The target is the DDE-1 domain of human Tigger transposable element-derived protein 6. Its site combines a helix bearing leucines, an isoleucine and several polar side chains with neighboring loops that supply more hydrophobic residues and a lysine.

Target sequence: YSPDDIFNADETGVFFQLLPQHTLAAKGDHCRGGKKAKQRLTALFCCNASGTEKMRPLIVGRSASPHCLKNIHSLPCDYRANQWAWMTRDLFNEWLMQVDARMKRAERRILLLIDNCSAHNMLPHLERIQVGYLPSNCTAVLQPLNLGIIHTMKVLYQSHLLKQILLKLNSSEDQEEVDIKQAIDMIAAAWWSVKPSTVVKCW

The starting design is a helical minibinder of 87 residues: MVEELTKEELKEVIKILKEIIKASRKGDVDPIEAMKKAMKKSPAFRKLVEYALEKGEYEEALQAILAAMDGEYDLAEKLLKIVEAEQ

A model of the two together, with the target as the first chain:
Amino acid sequence: YSPDDIFNADETGVFFQLLPQHTLAAKGDHCRGGKKAKQRLTALFCCNASGTEKMRPLIVGRSASPHCLKNIHSLPCDYRANQWAWMTRDLFNEWLMQVDARMKRAERRILLLIDNCSAHNMLPHLERIQVGYLPSNCTAVLQPLNLGIIHTMKVLYQSHLLKQILLKLNSSEDQEEVDIKQAIDMIAAAWWSVKPSTVVKCW
Amino acid sequence: MVEELTKEELKEVIKILKEIIKASRKGDVDPIEAMKKAMKKSPAFRKLVEYALEKGEYEEALQAILAAMDGEYDLAEKLLKIVEAEQ
């Protein structure tokens, strides 16, 4: 496979505000003990080894129909929901089948490198994607998204979040919390801002 | 020649950030909400964030803030010790 046709996908957690006090925090989280639970999203990222191709992020949130997404015609990311905002087999496989269909239409074959977590361990039949599982003892060393790409994206995202907080503080209007639409917009902005040279260095 | 924080302002920011990291590590506060409150209540903290984002000054302090917001408290403390040692 050429570097253009070798891909890596991985997930990360993204936080943007506290949940209302009536929402239970997950057991074992650092915000346990009667505090408001963090609003958490899971973001799935995918890019190739050459840094020339990034896929739309898949965002998993807790709300199926967030109020701030009402009447939004388009999002810069795909959005799905479940009770815990976790990546599941069903969601990952839905995404993977969409990628496979895209590769089939493009008459293209790719190698996709992923870890072998529970969401990734029972894949559908794929026509154009060859899956390579990274050894669990080597993921932190060999997985390009873990080596720096997600870190770079998170630094950019947190910078955008901090800017939004400042803008809301400087507004003469209401100081509204950052909502999920703003979080999705900032995740996408951060992802598309990661330079090809950064991607190549991580491989 | 560029506006900077005074030594007293920077000491205030370091103190606030230490408190946020300690409380967040214990689970007593959410670090993102604590940063919002700090920017509301402390002009020095707000000034540091504004200058770091606009001018690229105070890079280690900004990186400590960003790390704490991501829940990376060991990294945030390491970066903050660097800031403290340079002042």

Every structure and binding outcome here comes from computational prediction rather than measurement. Each round makes swaps in the template, meaning the best binder so far.

What is the predicted consequence of I32E+M39D+M69I for target engagement? Probably far weaker engagement. In the template, I32 packs against target F15 and F16, M39 against target L162 and I165, and M69 against target L161 and L162. The variant has no reliable pose and is dropped. Burying carboxylates on these oily surfaces is a plausible cause, though no swap is tested alone.

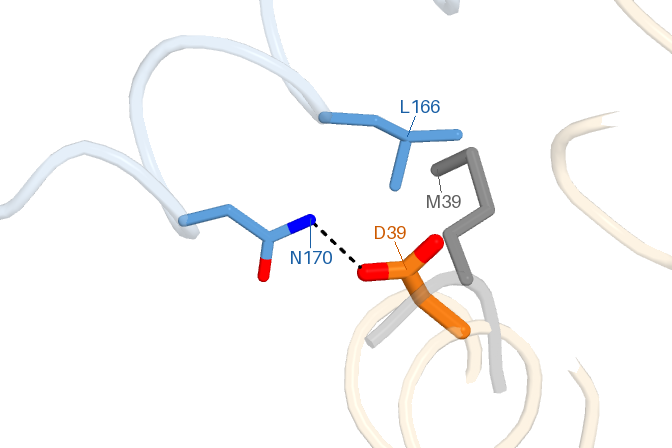
M39D near target L166 and N170, with the old binder overlaid on the new pose, the old side chain gray, the new one orange and target residues blue. Only one of the repeated predictions is pictured each time, with dashes for its possible hydrogen bonds; the discussion ignores those that don't recur across predictions.

Does K36W+R46I strengthen binding to the target? No, predicted binding stays about the same. On binder helix 2, K36 touches target I165, whereas W36 also reaches P20, L162, L166 and L169 and hydrogen-bonds to the L18 backbone. On helix 3, R46I trades a hydrogen bond to target N170 for a glancing touch on L166. The pose shifts and binder M39 loses packing, so gains and losses may cancel. The template stays.

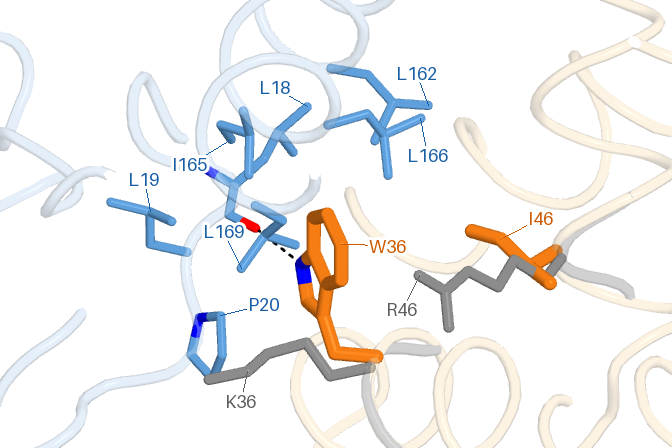
K36W+R46I with target L18, P20, L162, I165, L166 and L169, the old binder overlaid on the new pose.

Is V29Q+Q63I+M69L expected to bind more strongly than the template, or more weakly? Far more weakly. Binder loop residue V29 has no lasting contact, while on helix 4, Q63 grazes target V155 and M69 rests on L161 and L162. Branched leucine may fit there less well than flexible methionine, but the discarded variant gives no trustworthy pose to check.

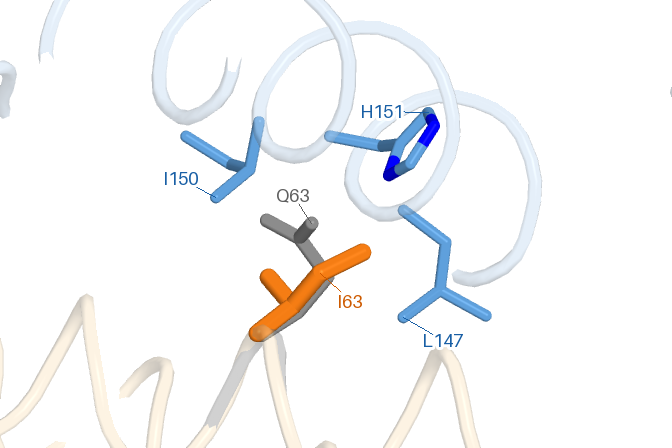
Q63I with target L147, I150 and H151, the old binder overlaid on the new pose.

Does D28Y+K36L+E50L make this a weaker binder? Yes, it is predicted to be far weaker. Binder D28 lies in a loop without a steady partner, K36 meets target I165, and E50 on helix 3 meets target L166. Leucines might seem suited to those neighbors, yet no dependable complex emerges. The contacts do not explain the loss, and the template is unchanged.

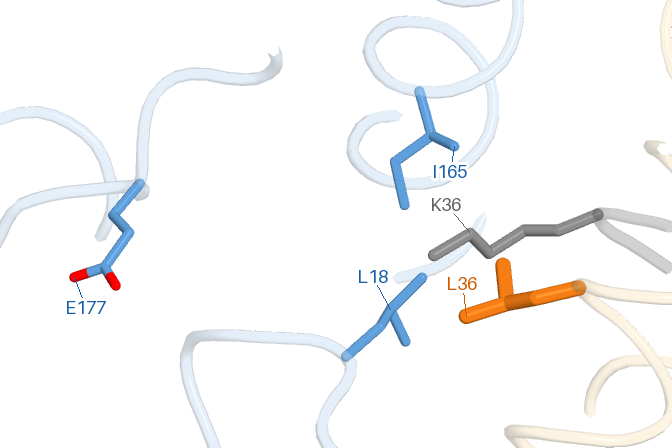
K36L with target L18, I165 and E177.

How is V29D+M69Q predicted to affect engagement? It probably weakens it greatly. Binder V29 has no steady contact to lose, but M69Q puts a polar amide where methionine covers target L161 and L162. That mismatch may be why the binder finds no convincing placement. Neither swap is kept.

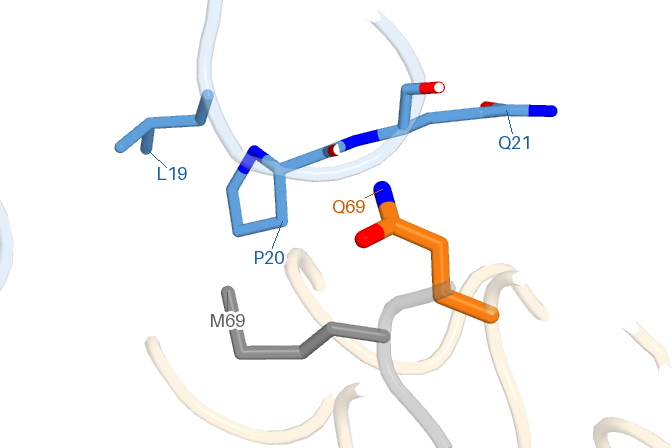
M69Q with target L19, P20 and Q21, the old binder overlaid on the new pose.

Does Q63V+M69S strengthen binding? No, modelled binding gets far weaker. Binder Q63 only brushes target V155, so the likelier cost is at position 69, where serine seems too short and polar to replace methionine against the target leucines. The pose is uncertain and the template stands.

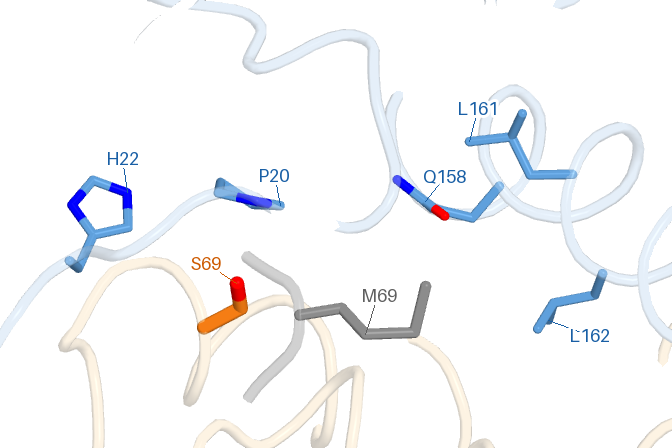
M69S with target Q158, L161 and L162.

Which better describes D28Y+D70Y+Y73D, a stronger binder than the template or a weaker one? A much weaker one, by prediction. Binder D70 on helix 4 forms a salt bridge with target K154, which tyrosine cannot reproduce. That may matter more than changing binder D28, with no stable contact, or Y73, which skims target K38. No reliable pose confirms this, and the swaps are dropped.

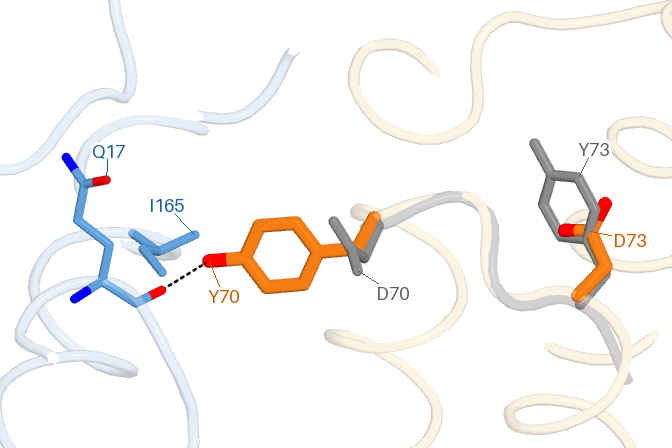
D70Y+Y73D with target Q17 and I165, the old binder overlaid on the new pose.

Does L53W+Q63I weaken the binder? Yes, computed binding is far weaker. L53 on binder helix 3 nestles among target S159, L162 and K163, where tryptophan may be too bulky. Q63I, beside target V155, could also contribute. The variant cannot be placed with confidence and is set aside.

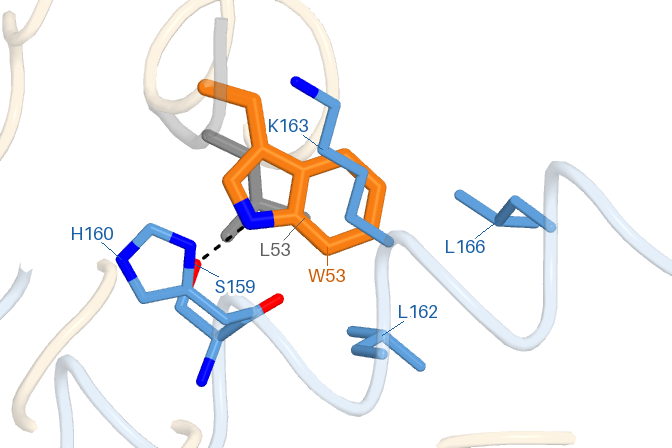
L53W with target S159, L162 and K163, the old binder overlaid on the new pose.

What should E50W+M69T do to target engagement? The prediction is far weaker engagement. Binder E50 lies against target L166 and M69 against L161 and L162. A large indole could crowd the first spot while short threonine underfills the second, though the new pose is too doubtful to tell. The template stays.

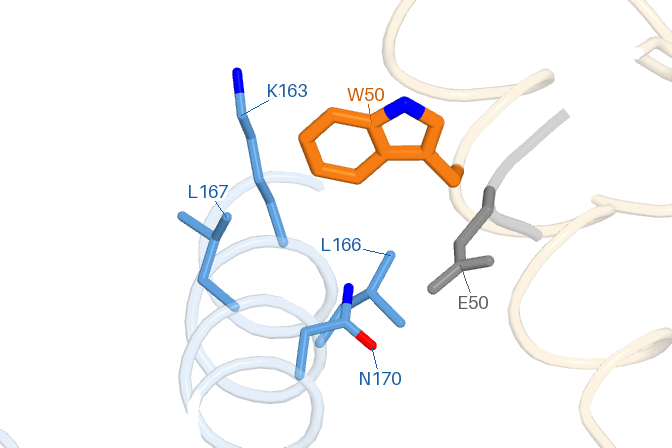
E50W with target K163, L166, L167 and N170.

Does K36R+L66K strengthen binding? No, it is predicted to become much weaker. K36R preserves the positive charge beside target I165, while L66K adds one where binder helix 4 packs against target Q158. Lysine may be unwelcome facing a target helix that already carries K154 and K163. No credible pose results, and neither swap is retained.

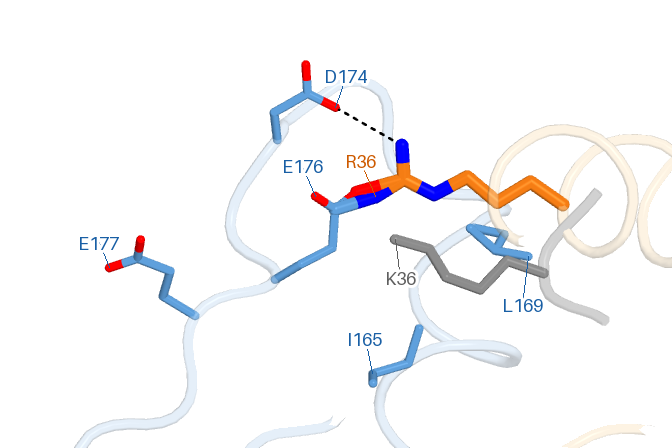
K36R with target I165, L169 and E177.

Is V29I+L75E a stronger binder than the template, or a weaker one? A stronger one, as modelled. Binder position 29 still has no steady contact, and position 75 on helix 5 goes from none to grazing target H151. Elsewhere, binder K36 gains a salt bridge to target E177, and L66 gains packing against target S159. The swapped residues' own contacts explain little, so the benefit may be indirect. This variant becomes the template.

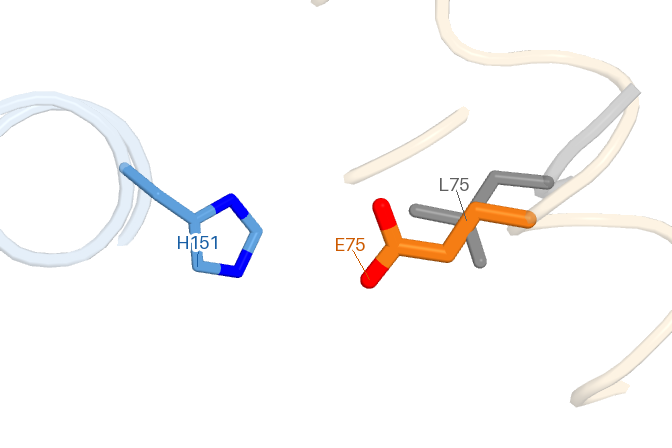
L75E with target H151.

Does E57P+G71E make the binder weaker? No, it is predicted to be slightly stronger. Both positions lie in binder loops and lack steady target contacts beforehand. P57 still has none, but E71 forms a salt bridge with target K38. That charge pair is a plausible source of the gain, although proline might also help by stiffening its loop. Both swaps join the template.

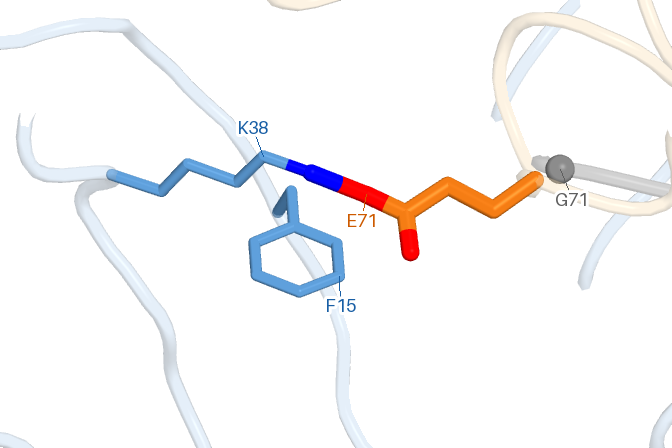
G71E with target F15 and K38.

What consequence is expected from M39D+M69I? Probably far weaker engagement. Binder M39 now lies across target L162, I165, L166 and L169, and M69 across Q158, L161 and L162. Aspartate brings charge to a hydrophobic patch and isoleucine has less reach than methionine, so either could account for the lack of a reliable pose. The template is unchanged.

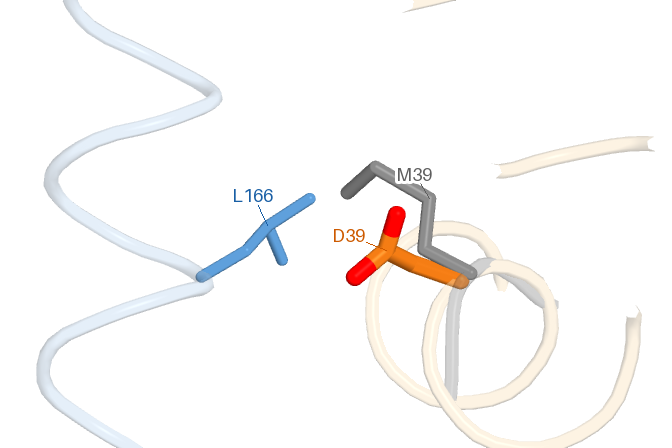
M39D with target L166, the old binder overlaid on the new pose.

Does E33V+M69A strengthen binding? No, predicted binding falls sharply. E33 on binder helix 2 touches target L18 and sits near the like charge of target E177. Valine would remove that repulsion, but any relief may be outweighed by alanine leaving target L161 and L162 uncovered. The variant has no settled pose and is dropped.

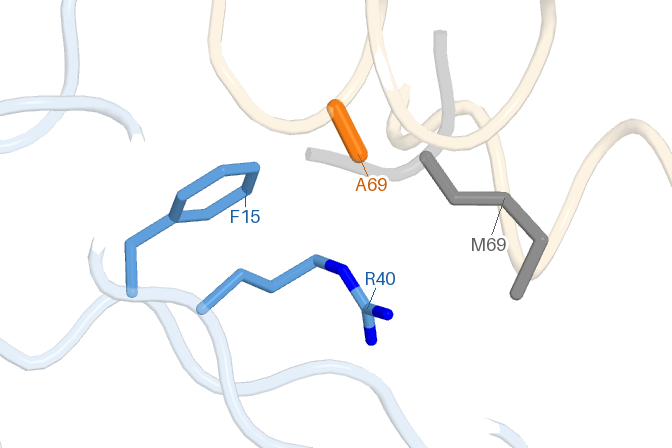
M69A with target F15 and R40, the old binder overlaid on the new pose.

On the current template, does K36R+L66K give a stronger binder or a weaker one? Again a far weaker one, by prediction. Binder K36 now pairs with target E177 as well as touching I165, and arginine could in principle do likewise. Suspicion therefore leans toward the new lysine facing target Q158, but there is no dependable pose to inspect. The template stands.

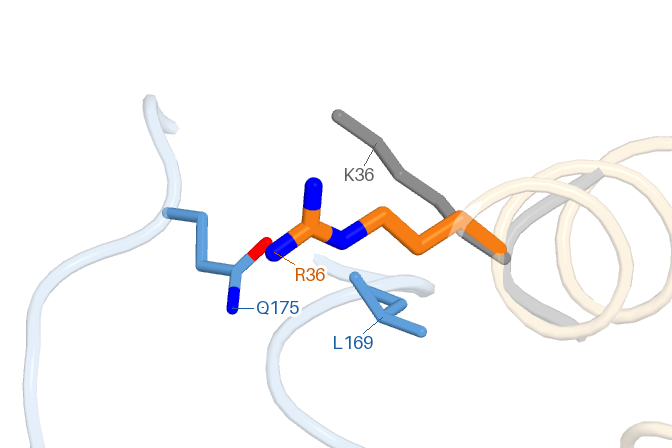
K36R with target L169 and Q175, the old binder overlaid on the new pose.

Does D28E+K36Y+L66A make this a weaker binder? No, it is predicted to be far stronger. Binder Y36 gives up the salt bridge to target E177 but keeps I165 and adds L18, L19 and L169, spanning the target's loop and helix. Binder D30, I32 and E33 gain contacts with target P20, L18 and L19 respectively, and E33 escapes the like charge of E177.

Binder position 28 still has no steady partner, and A66 retains the contact with target Q158. The aromatic bridge thus seems the likeliest contributor, though it is not tested alone. All three swaps enter the template.

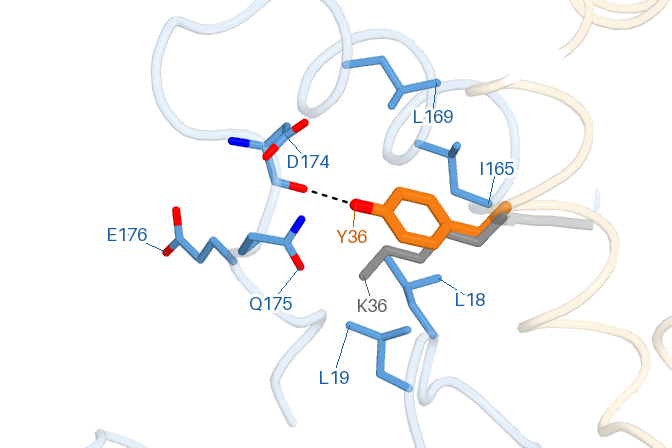
K36Y with target L18, L19, I165 and L169.

How is Y36K+E50K predicted to change engagement? It probably weakens it greatly. Binder K36 keeps target I165 but loses the ring's contacts with L18, L19 and L169, and K50 only skims target L166, where glutamate packs. Binder D30 loses target P20, and I32 loses target F15 and L18. New contacts elsewhere, including with target V155, apparently do not compensate. This supports a role for tyrosine, though E50K may share the blame. Neither swap is kept.

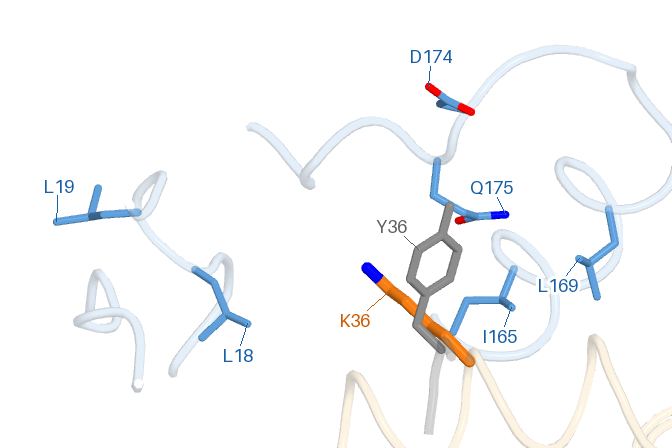
Y36K with target L18, L19, I165 and L169.

Does Y36W+K40L strengthen binding? No, computed binding is far weaker. Binder Y36 fits between the target's loop and helix, and K40, a turn along helix 2, rests on target L169. The variant has no reliable pose and is discarded. Tryptophan is tolerated in the earlier K36W+R46I round, with a shifted pose, so size alone is an incomplete explanation. It may suit this template poorly, or K40L may be responsible.

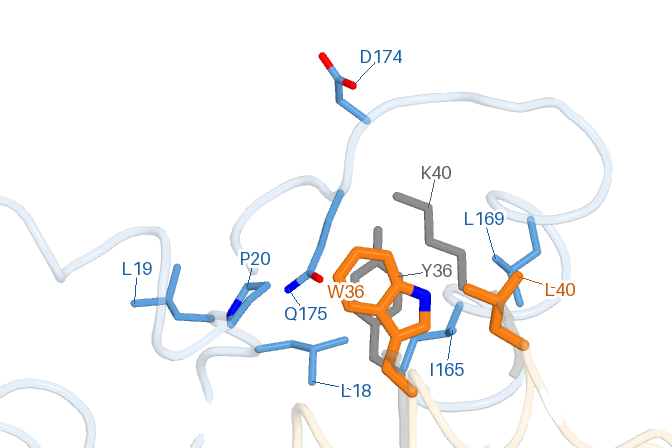
Y36W+K40L with target L18, L19, P20, I165 and L169.

Which better describes A66Y+M69S, stronger than the template or weaker? Far weaker, according to the prediction. Binder A66 and M69 both meet target Q158, and M69 also covers L161 and L162. Tyrosine may crowd the glutamine while serine leaves a gap over the leucines, though no clear pose shows this. The template stays.

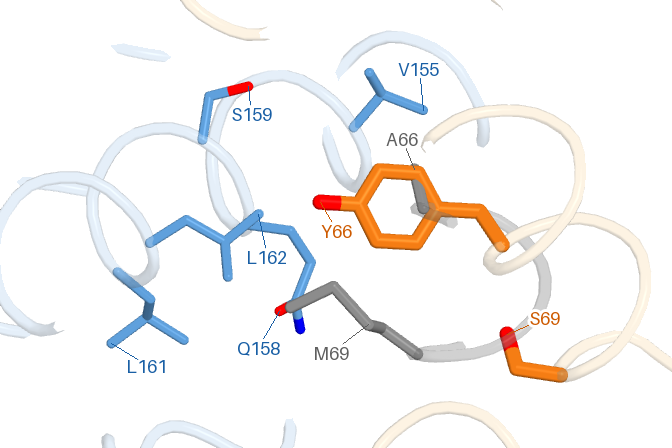
A66Y+M69S with target V155, Q158, S159, L161 and L162.

The best design overall carries D28E+V29I+K36Y+E57P+L66A+G71E+L75E. It is predicted to bind far better than the starting design, with a confidently modelled interface.

Final sequence: MVEELTKEELKEVIKILKEIIKASRKGEIDPIEAMYKAMKKSPAFRKLVEYALEKGPYEEALQAIAAAMDEEYDEAEKLLKIVEAEQ

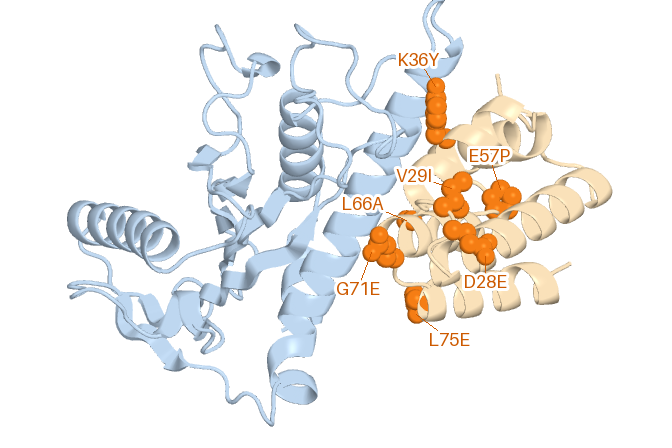
The whole final complex, with the target pale blue, the binder pale orange and side chains that differ from the start as orange spheres.

For this target, the predictions favor hydrophobic coverage of the helix, with binder M39 on target L162, I165 and L166, binder V49, L53 and I65 on target L162, and binder M69 on target L161 and L162. They also favor linking that helix to the neighboring loop, with binder I32 against target F15, L18 and L161, and a tyrosine at binder position 36 against target L18, L19, I165 and L169. A small alanine suffices at binder position 66.

Around this core, the favored design uses acidic side chains to meet target lysines: binder D70 pairs with K154, and binder D30 and E71 with K38. The long side chains of binder K40, R46 and E50 cover target L166 and L169, and R46 hydrogen-bonds to target N170.

The predictions disfavor replacing binder M69, since every variant that does so fares far worse. They also argue against charge at binder positions 32, 39 and 66, bulky rings at 53 and 66, replacing E50, and removing the acid at 70. Each of these cautions is inferred from swaps made in combination.